User: The target is a type II toxin-antitoxin system RelE/ParE family toxin from Chitinophagaceae, and the binder is an 83-residue minibinder.

Target sequence (possibly one domain of the protein): MKVFSVLFTPEAKNDTLKARNWYERHNIGLARSFQECLDSKIESLKRNPLAASYLYKNLRSSKIKRFPYNIIYKVSGNQIQIIAIFHHSRNPREWKKRI

Starting binder, our first reference: SEEEIREIEFRARLRRLARILSRELGVSDEELDEAVDNLMELLRRAAEDEEENEYDEAPPSSEDEAMEAAELIAKLLLEAKQQ

The predicted pose of the binder on its target:
């Protein structure tokens, strides 16, 4: 049975901090909820790191529930490396809103 | 359609920026196009499935979403090369 460890890159830590700071300024309850949803996704990935969508080579993406962010990560051996917490409020759907 | 034109223009700008940001990595055009196309598909699918996320408050969009996407592409290319 593989046991997966999780490591955030400095950039991913900064991504997380930026998101939490924005929510804290607007509603501290949302900042807590964002962190909880992120943590829940991390725990889910530790149980099944290959369940999420393929992105590029060994990189994968998984959606954080309730918030417009995806976790971008790679799996190397028994380690899950979180590369980015990507905000996608200007996704393809926003392109359609201007119709 | 206007939506198709906007997507084509967005992809073109995204690809150009991603190439600039990843220049030192020396990835092929094929590798760059694969990463760009996969991110575009991720964004399309996220939009189809994220109706509930539209109800929560979200940070203001960045001034340049193509640049943010390009920065992600460059990170993906760099991390893939460090295998």
């Amino acid at each position: 049975m593989k046991v997966f460890s999780v490591l955030f890159t400095p950039e991913a830590k900064n991504d997380t901090l930026k998101a939490r700071n924005w929510y804290e300024r607007h509603n501290i309850g949302l900042a807590r909820s964002f962190q909880e949803c992120l943590d829940s996704k991390i725990e889910s990935l530790k149980r099944n790191p290959l369940a999420a969508s393929y992105l590029y080579k060994n990189l994968r993406s998984s959606k954080i529930k309730r918030f417009p962010y995806n976790i971008i990560y790679k799996v190397s051996g028994n380690q899950i490396q979180i590369i980015a917490i990507f905000h996608h409020s200007r996704n393809p759907r926003e392109w359609k809103k201007r119709i | 359609s206007e939506e198709e034109i906007r997507e084509i223009e967005f992809r073109a700008r995204l690809r150009r920026l991603a190439r600039i940001l990843s220049r030192e990595l020396g990835v092929s055009d094929e590798e760059l196009d694969e990463a760009v196309d996969n991110l575009m598909e991720l964004l399309r699918r996220a939009a189809e499935d994220e109706e509930e996320n539209e109800y929560d408050e979200a940070p203001p969009s960045s001034e340049d979403e193509a640049m943010e996407a390009a920065e992600l592409i460059a990170k993906l290319l760099l991390e893939a090369k460090q295998q």

Both the structures and the binding effects here are computed from models, not measured, so every verdict is a prediction.

First variant: A35F with E79M. A35, on the binder's helix 2, sits against the target's Y56. E79, on helix 3, lies against L59 and I83, forms a salt bridge with K74, and also bonds to K74 through its backbone. Keep or toss, binding-wise?

Expert: Toss; binding is predicted to be far worse, and the reference stays. The model no longer settles on how the two proteins fit, so there are no new contacts to read. Methionine can't replace glutamate's charge beside K74, and phenylalanine is much bulkier than alanine. Either could contribute, and the pair doesn't separate them.

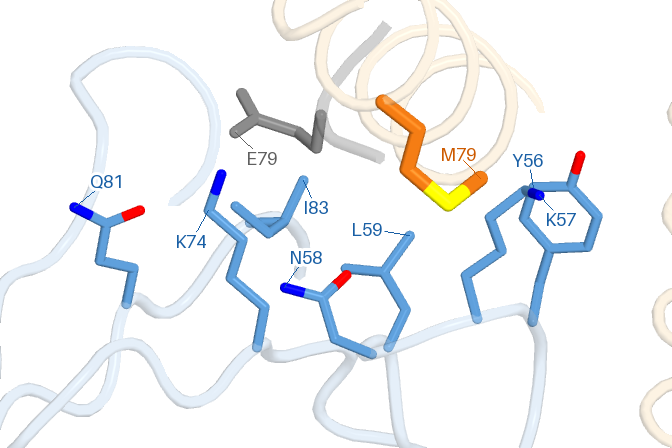
Close-up of E79M, with the old side chain in gray, the new one in orange and target residues Y56, K57, N58, L59, K74, Q81 and I83 in blue, the variant laid onto the earlier design's pose. In every panel, a dashed line is a polar contact in that particular model; the text counts only contacts that most of the models share.

User: Help me understand the effect of R44K on how well the binder recognises the target. R44 is on helix 2, against the target's P92.

Expert: Predicted recognition looks essentially the same, so the reference stays. K44 only grazes P92. Both side chains are long and positively charged, which probably makes this a mild exchange.

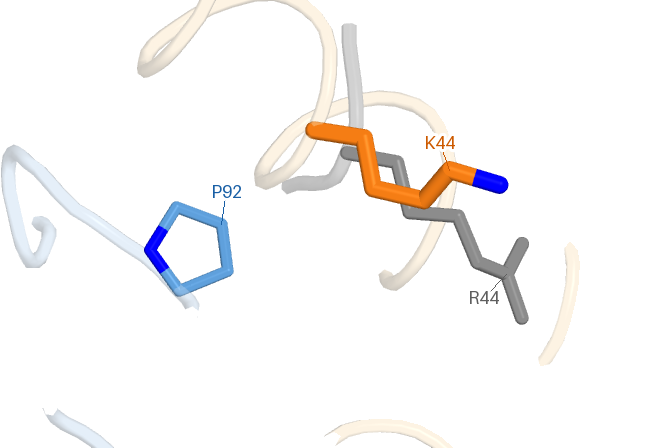
Close-up of R44K beside target residue P92.

User: Would swapping the reference for the E34K variant improve our hit? E34, on helix 2, hydrogen-bonds to the target's Y54 and rests against Y56.

Expert: No, it's predicted to be a lateral change, and the reference stays. K34 still lies against Y56 but loses the bond to Y54. Elsewhere, L76 gains contact with Y56, while E7 and M40 lose theirs with W95. The retained Y56 contact may be what matters most here; the charge seems not to be.

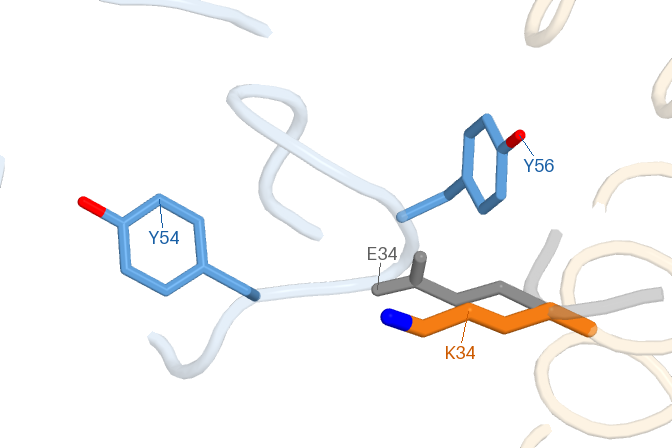
Close-up of E34K beside target residues Y54 and Y56.

User: Would E31Y hurt how this binder sticks to the target? E31 is on helix 2 and makes a salt bridge with the target's K57.

Expert: Yes, it's predicted to hurt, and by a lot. The reference stays. No dependable arrangement of the complex emerges from the model. Tyrosine is neutral, so the attraction to K57 goes, which is a plausible reason for the drop.

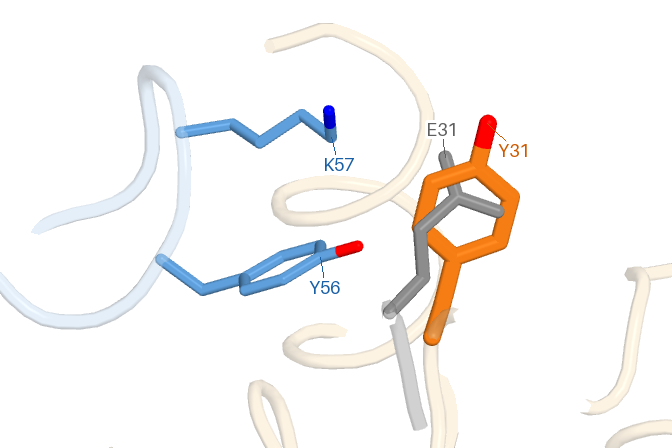
Close-up of E31Y beside target residues Y56 and K57, the variant laid onto the earlier design's pose.

User: Next, E68L with E79L, both on helix 3. E68 only brushes the target's F86; E79 has the K74, L59 and I83 contacts described earlier. Is binding worse or better?

Expert: Much worse, by prediction, so the reference stays. Again the model finds no trustworthy fit. Leucine at 79 could still touch greasy neighbours but can't pair with K74's charge. That may explain part of the loss, though E68L changed at the same time.

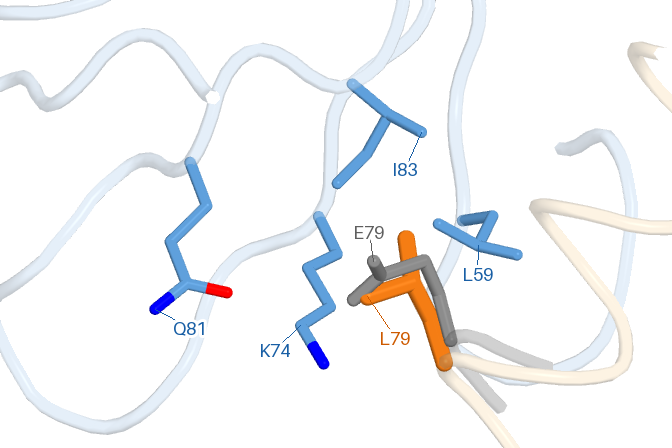
Close-up of E79L beside target residues L59, K74, Q81 and I83, the variant laid onto the earlier design's pose.

User: Can I order L14A with K75L without worrying about losing binding? L14, on helix 1, has no steady contact with the target. K75, on helix 3, lies against I83.

Expert: Yes, binding is predicted to improve, and this variant becomes the new reference. L75 keeps the I83 contact. Elsewhere, L39 and L42 now meet F86, and E34 trades its bond to Y54 for a salt bridge with K57. Leucine is a more natural partner than lysine for a greasy residue like I83, but the pair doesn't show which replacement deserves the credit.

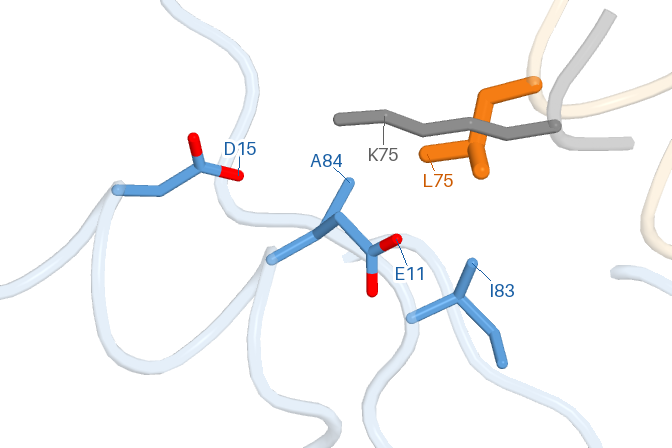
Close-up of K75L beside target residues E11, D15, I83 and A84.

User: On that new reference, A58G. A58 is in the loop before helix 3 and touches W22 and Y23 only lightly. Keep or toss?

Expert: Either; predicted binding is unaffected, and the reference stays. G58 grazes W22, Y23 and H87. The pose shifts somewhat: A47 gains N91, E54 gains a backbone bond to R66, and E50 loses R90. Alanine offers only one small methyl group, so there is probably little to lose.

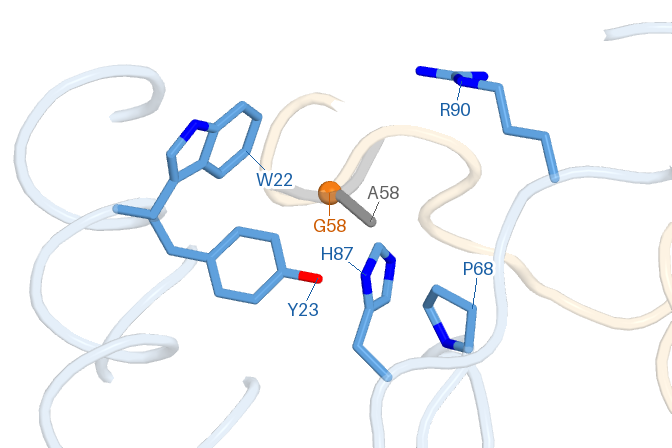
Close-up of A58G beside target residues W22, Y23, P68, H87 and R90.

User: What about the effect of E3R on recognition? E3 is on helix 1, and in this reference it packs against the target's R93 and forms a salt bridge with it.

Expert: Recognition is predicted to be about the same, so the reference stays. R3 makes no steady contact, as expected when two positive charges face each other. The contacts don't show why losing the salt bridge costs so little; perhaps it contributes little in the first place.

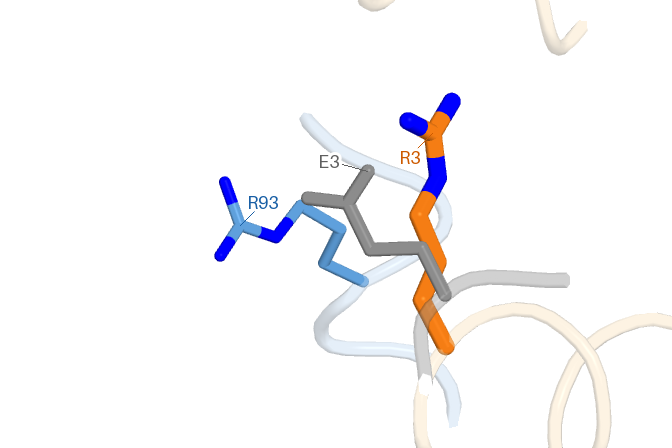
Close-up of E3R beside target residue R93.

User: Would swapping the reference for the A58L variant improve our hit? A58 has only that light touch on W22 and Y23.

Expert: No, the model calls it a lateral change, and the reference stays. L58 does reach further, settling against Y23 and H26, while E50 loses R90. The larger greasy side chain finds more surface, but the modelled gain may be offset elsewhere.

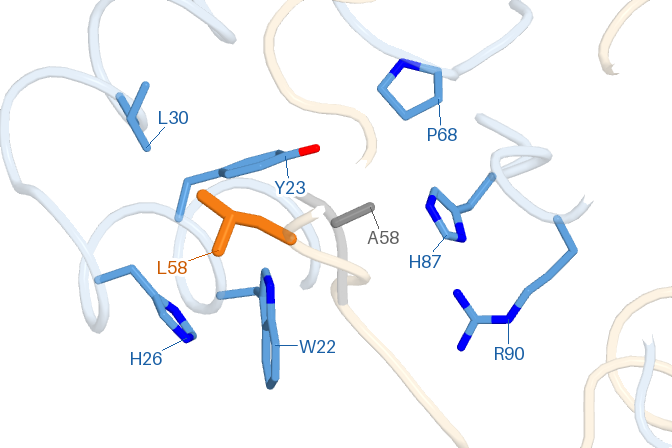
Close-up of A58L beside target residues W22, Y23, H26, L30, P68, H87 and R90.

User: Would E2R with L39G hurt binding? E2, on helix 1, has no steady target contact, while L39, on helix 2, lies against F86.

Expert: Yes, it's predicted to hurt badly, and the reference stays. The model can't place the partners reliably. Glycine has no side chain to offer F86 and tends to loosen a helix, so L39G is the likelier culprit, but the two replacements weren't separated.

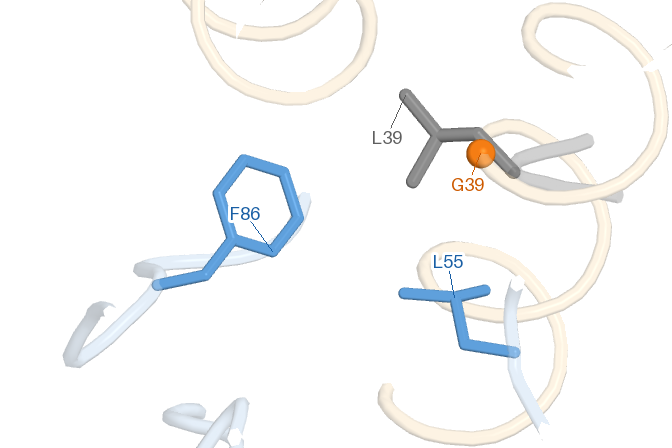
Close-up of L39G beside target residues L55 and F86, the variant laid onto the earlier design's pose.

User: Is binding worse or better with E3D? E3 has the salt bridge and packing with R93.

Expert: Neither; it's predicted to be unchanged, and the reference stays. D3 keeps the negative charge but makes no steady contact, probably because its side chain is shorter. As with E3R, the R93 contact looks dispensable.

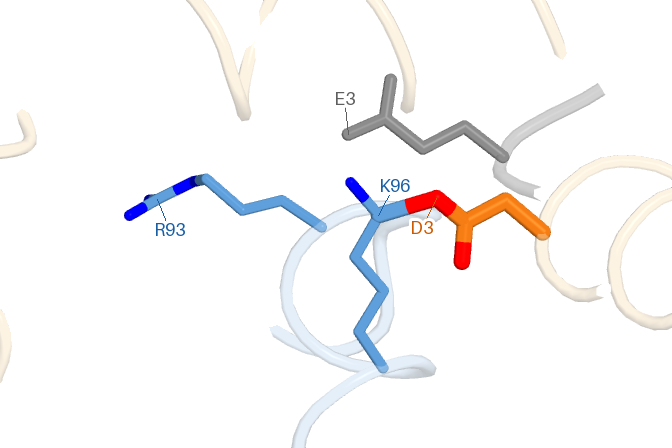
Close-up of E3D beside target residues R93 and K96.

User: Can I order L72A without worrying? L72 is on helix 3, against the target's I72 and F86.

Expert: No, binding is predicted to drop sharply, and the reference stays. The model loses its grip on the pose. Alanine is too small to fill leucine's place against those two greasy residues, and since this is a single replacement, the loss belongs to position 72.

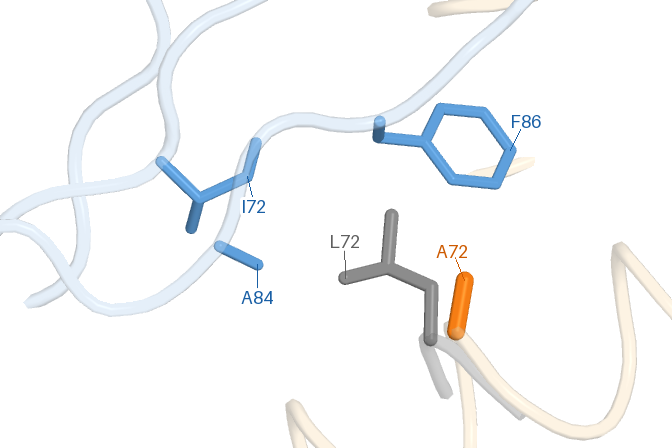
Close-up of L72A beside target residues I72, A84 and F86.

User: A46K: keep or toss? A46, on helix 2, sits against the target's H88.

Expert: Toss; binding is predicted to be far worse, and the reference stays. No convincing fit survives in the model. Lysine is long and charged where alanine is small and neutral, so it may simply not be accommodated beside H88.

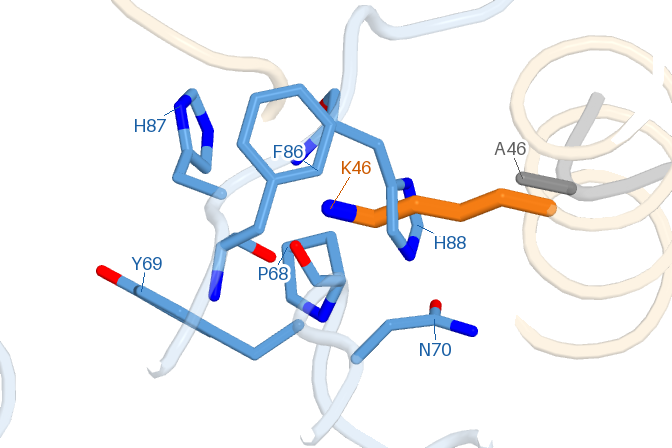
Close-up of A46K beside target residues P68, Y69, N70, F86, H87 and H88, the variant laid onto the earlier design's pose.

User: How does E79Y affect recognition? In the current reference, E79 lies against L59 and I83 and keeps its salt bridge with K74, but not the backbone bond.

Expert: Recognition is predicted to improve, and E79Y becomes the new reference. Y79 gives up the salt bridge but packs against T9, E11 and I83, hydrogen-bonds to E11, and bonds to K74 through its backbone. L75 moves from I83 to E11, and P59 picks up Y23. Tyrosine combines a broad aromatic ring with a polar hydroxyl, which likely suits this mixed patch better than a purely greasy side chain would.

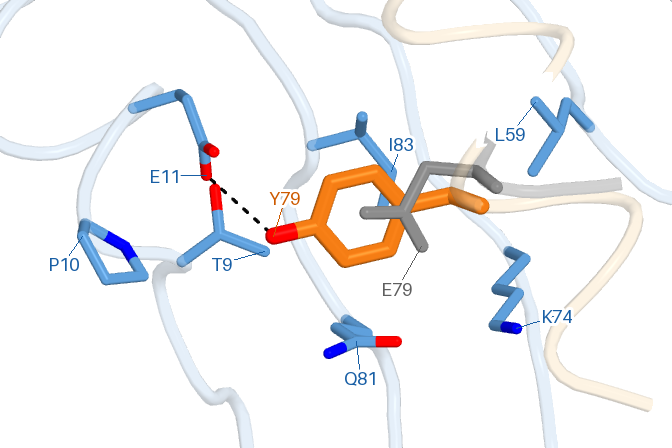
Close-up of E79Y beside target residues T9, P10, E11, L59, K74, Q81 and I83.

User: Would the E50A variant be a better choice than this new reference? E50, near the end of helix 2, just skims R90 and N91.

Expert: No, it's predicted to be a sideways move, and the reference stays. A50 rests against R90. Nearby, the salt bridge with R66 passes from E54 to D56, and N53 loses its bond to K63. E50 had little contact to lose, which probably explains the small effect.

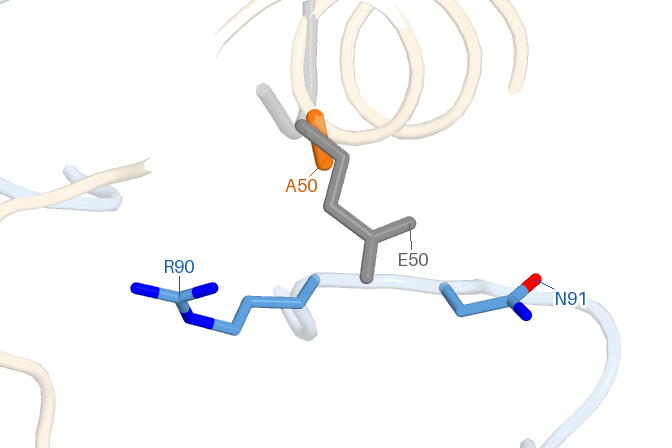
Close-up of E50A beside target residues R90 and N91.

User: Would A58G hurt binding in this reference, where A58 sits against H87?

Expert: No, likely no real effect, according to the prediction; the reference stays. G58 only skims W22, Y23, Y69 and H87, while P59 gains A19. As in the earlier background, one methyl group seems to matter little.

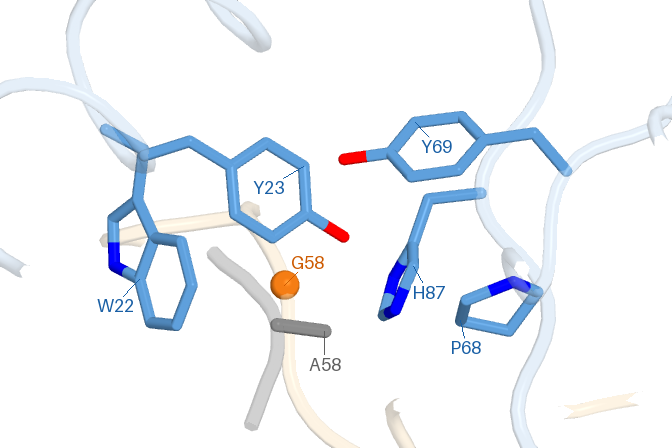
Close-up of A58G beside target residues W22, Y23, P68, Y69 and H87.

User: And N38G together with A58G? N38, on helix 2, packs against L55 and uses its side chain to bond to that residue's backbone. A58 still has its H87 contact. Better or worse?

Expert: Neither; binding is predicted to hold level, and the reference stays. G38 scarcely meets L55, and G58 only grazes W22, Y23 and H87. L42 gains F86, while L43 loses H88 and P59 loses Y23. Losing N38's bond might be expected to cost something; the contacts don't settle why it doesn't.

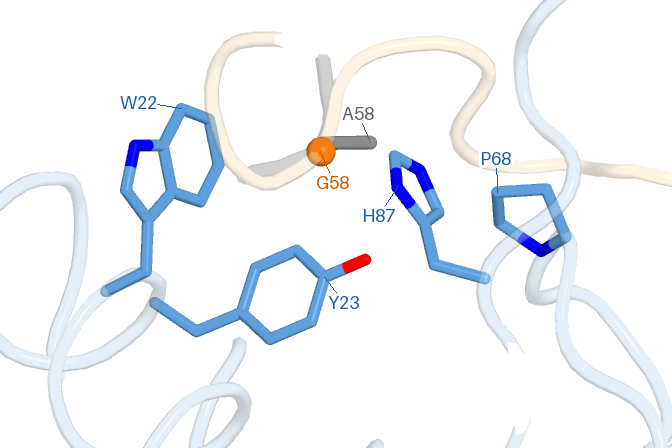
Close-up of A58G, from the variant that also carries N38G, beside target residues W22, Y23, P68 and H87.

User: Can I order L43E with Q82K without losing binding? L43, on helix 2, packs against F86 and H88. Q82, on helix 3, barely meets K74.

Expert: No, binding is predicted to get worse, so the reference stays. E43 keeps H88 and its side chain bonds to the backbone of S89, but F86 is lost. K82 has no steady contact. A charged glutamate is a poor match for greasy F86, a likely reason, though Q82K could also contribute.

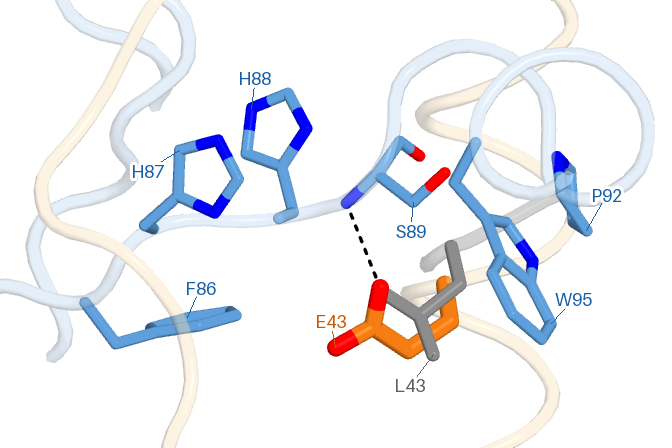
Close-up of L43E beside target residues F86, H87, H88, S89, P92 and W95.

User: Which design stands as the overall best?

Expert: The E79Y reference, which carries L14A, K75L and E79Y relative to the start. It is predicted to bind far better than the starting design.

Final binder: SEEEIREIEFRARARRLARILSRELGVSDEELDEAVDNLMELLRRAAEDEEENEYDEAPPSSEDEAMEAAELIALLLLYAKQQ

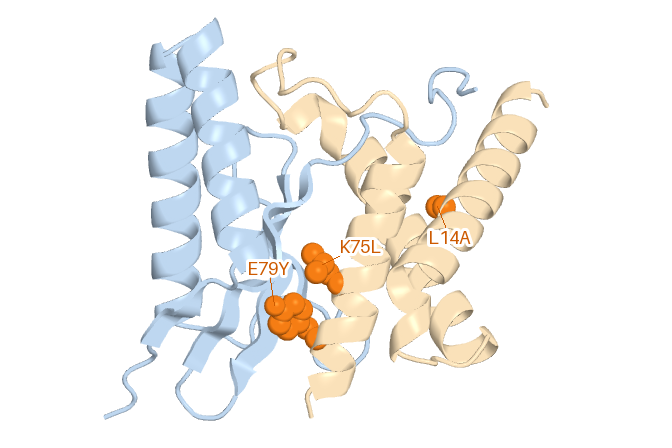
The whole final complex, with the target in pale blue, the binder in pale orange and the side chains that differ from the start as orange spheres.

User: So what does this target want from a binder?

Expert: The predictions favor a greasy core around the target's F86. L72 is the clearest case: trimming it alone is predicted to cost a great deal. L39 and L43 face F86 too, and their replacements by glycine and glutamate also score poorly, though each came with a second change. Keep leucines at all three.

At position 79, they favor tyrosine, which can pack against T9, E11 and I83 and hydrogen-bond to E11. Methionine and leucine fare badly there, but only in pairs and in the starting background. Leucine at 75 looks helpful beside it, with the credit shared with L14A.

Keep position 46 small; a lysine against H88 is predicted to be very costly. Keep E31 as well, since tyrosine there looks harmful in the starting design. The salt bridge to K57 is a tentative reason, because E31 has no listed contact in the final model.

Positions 3, 44, 50 and 58 tolerate the replacements tried, as do 34 in the starting design and 38 alongside A58G. They are poor places to seek large gains, and a visible salt bridge or hydrogen bond doesn't guarantee that a position matters. The loop from N53 to P60 touches W22, Y23 and R66, but apart from A58 it is untested, so its importance remains open.

Above all, avoid shrinking or charging the leucines that face F86, and avoid putting long charged side chains where the fit is tight.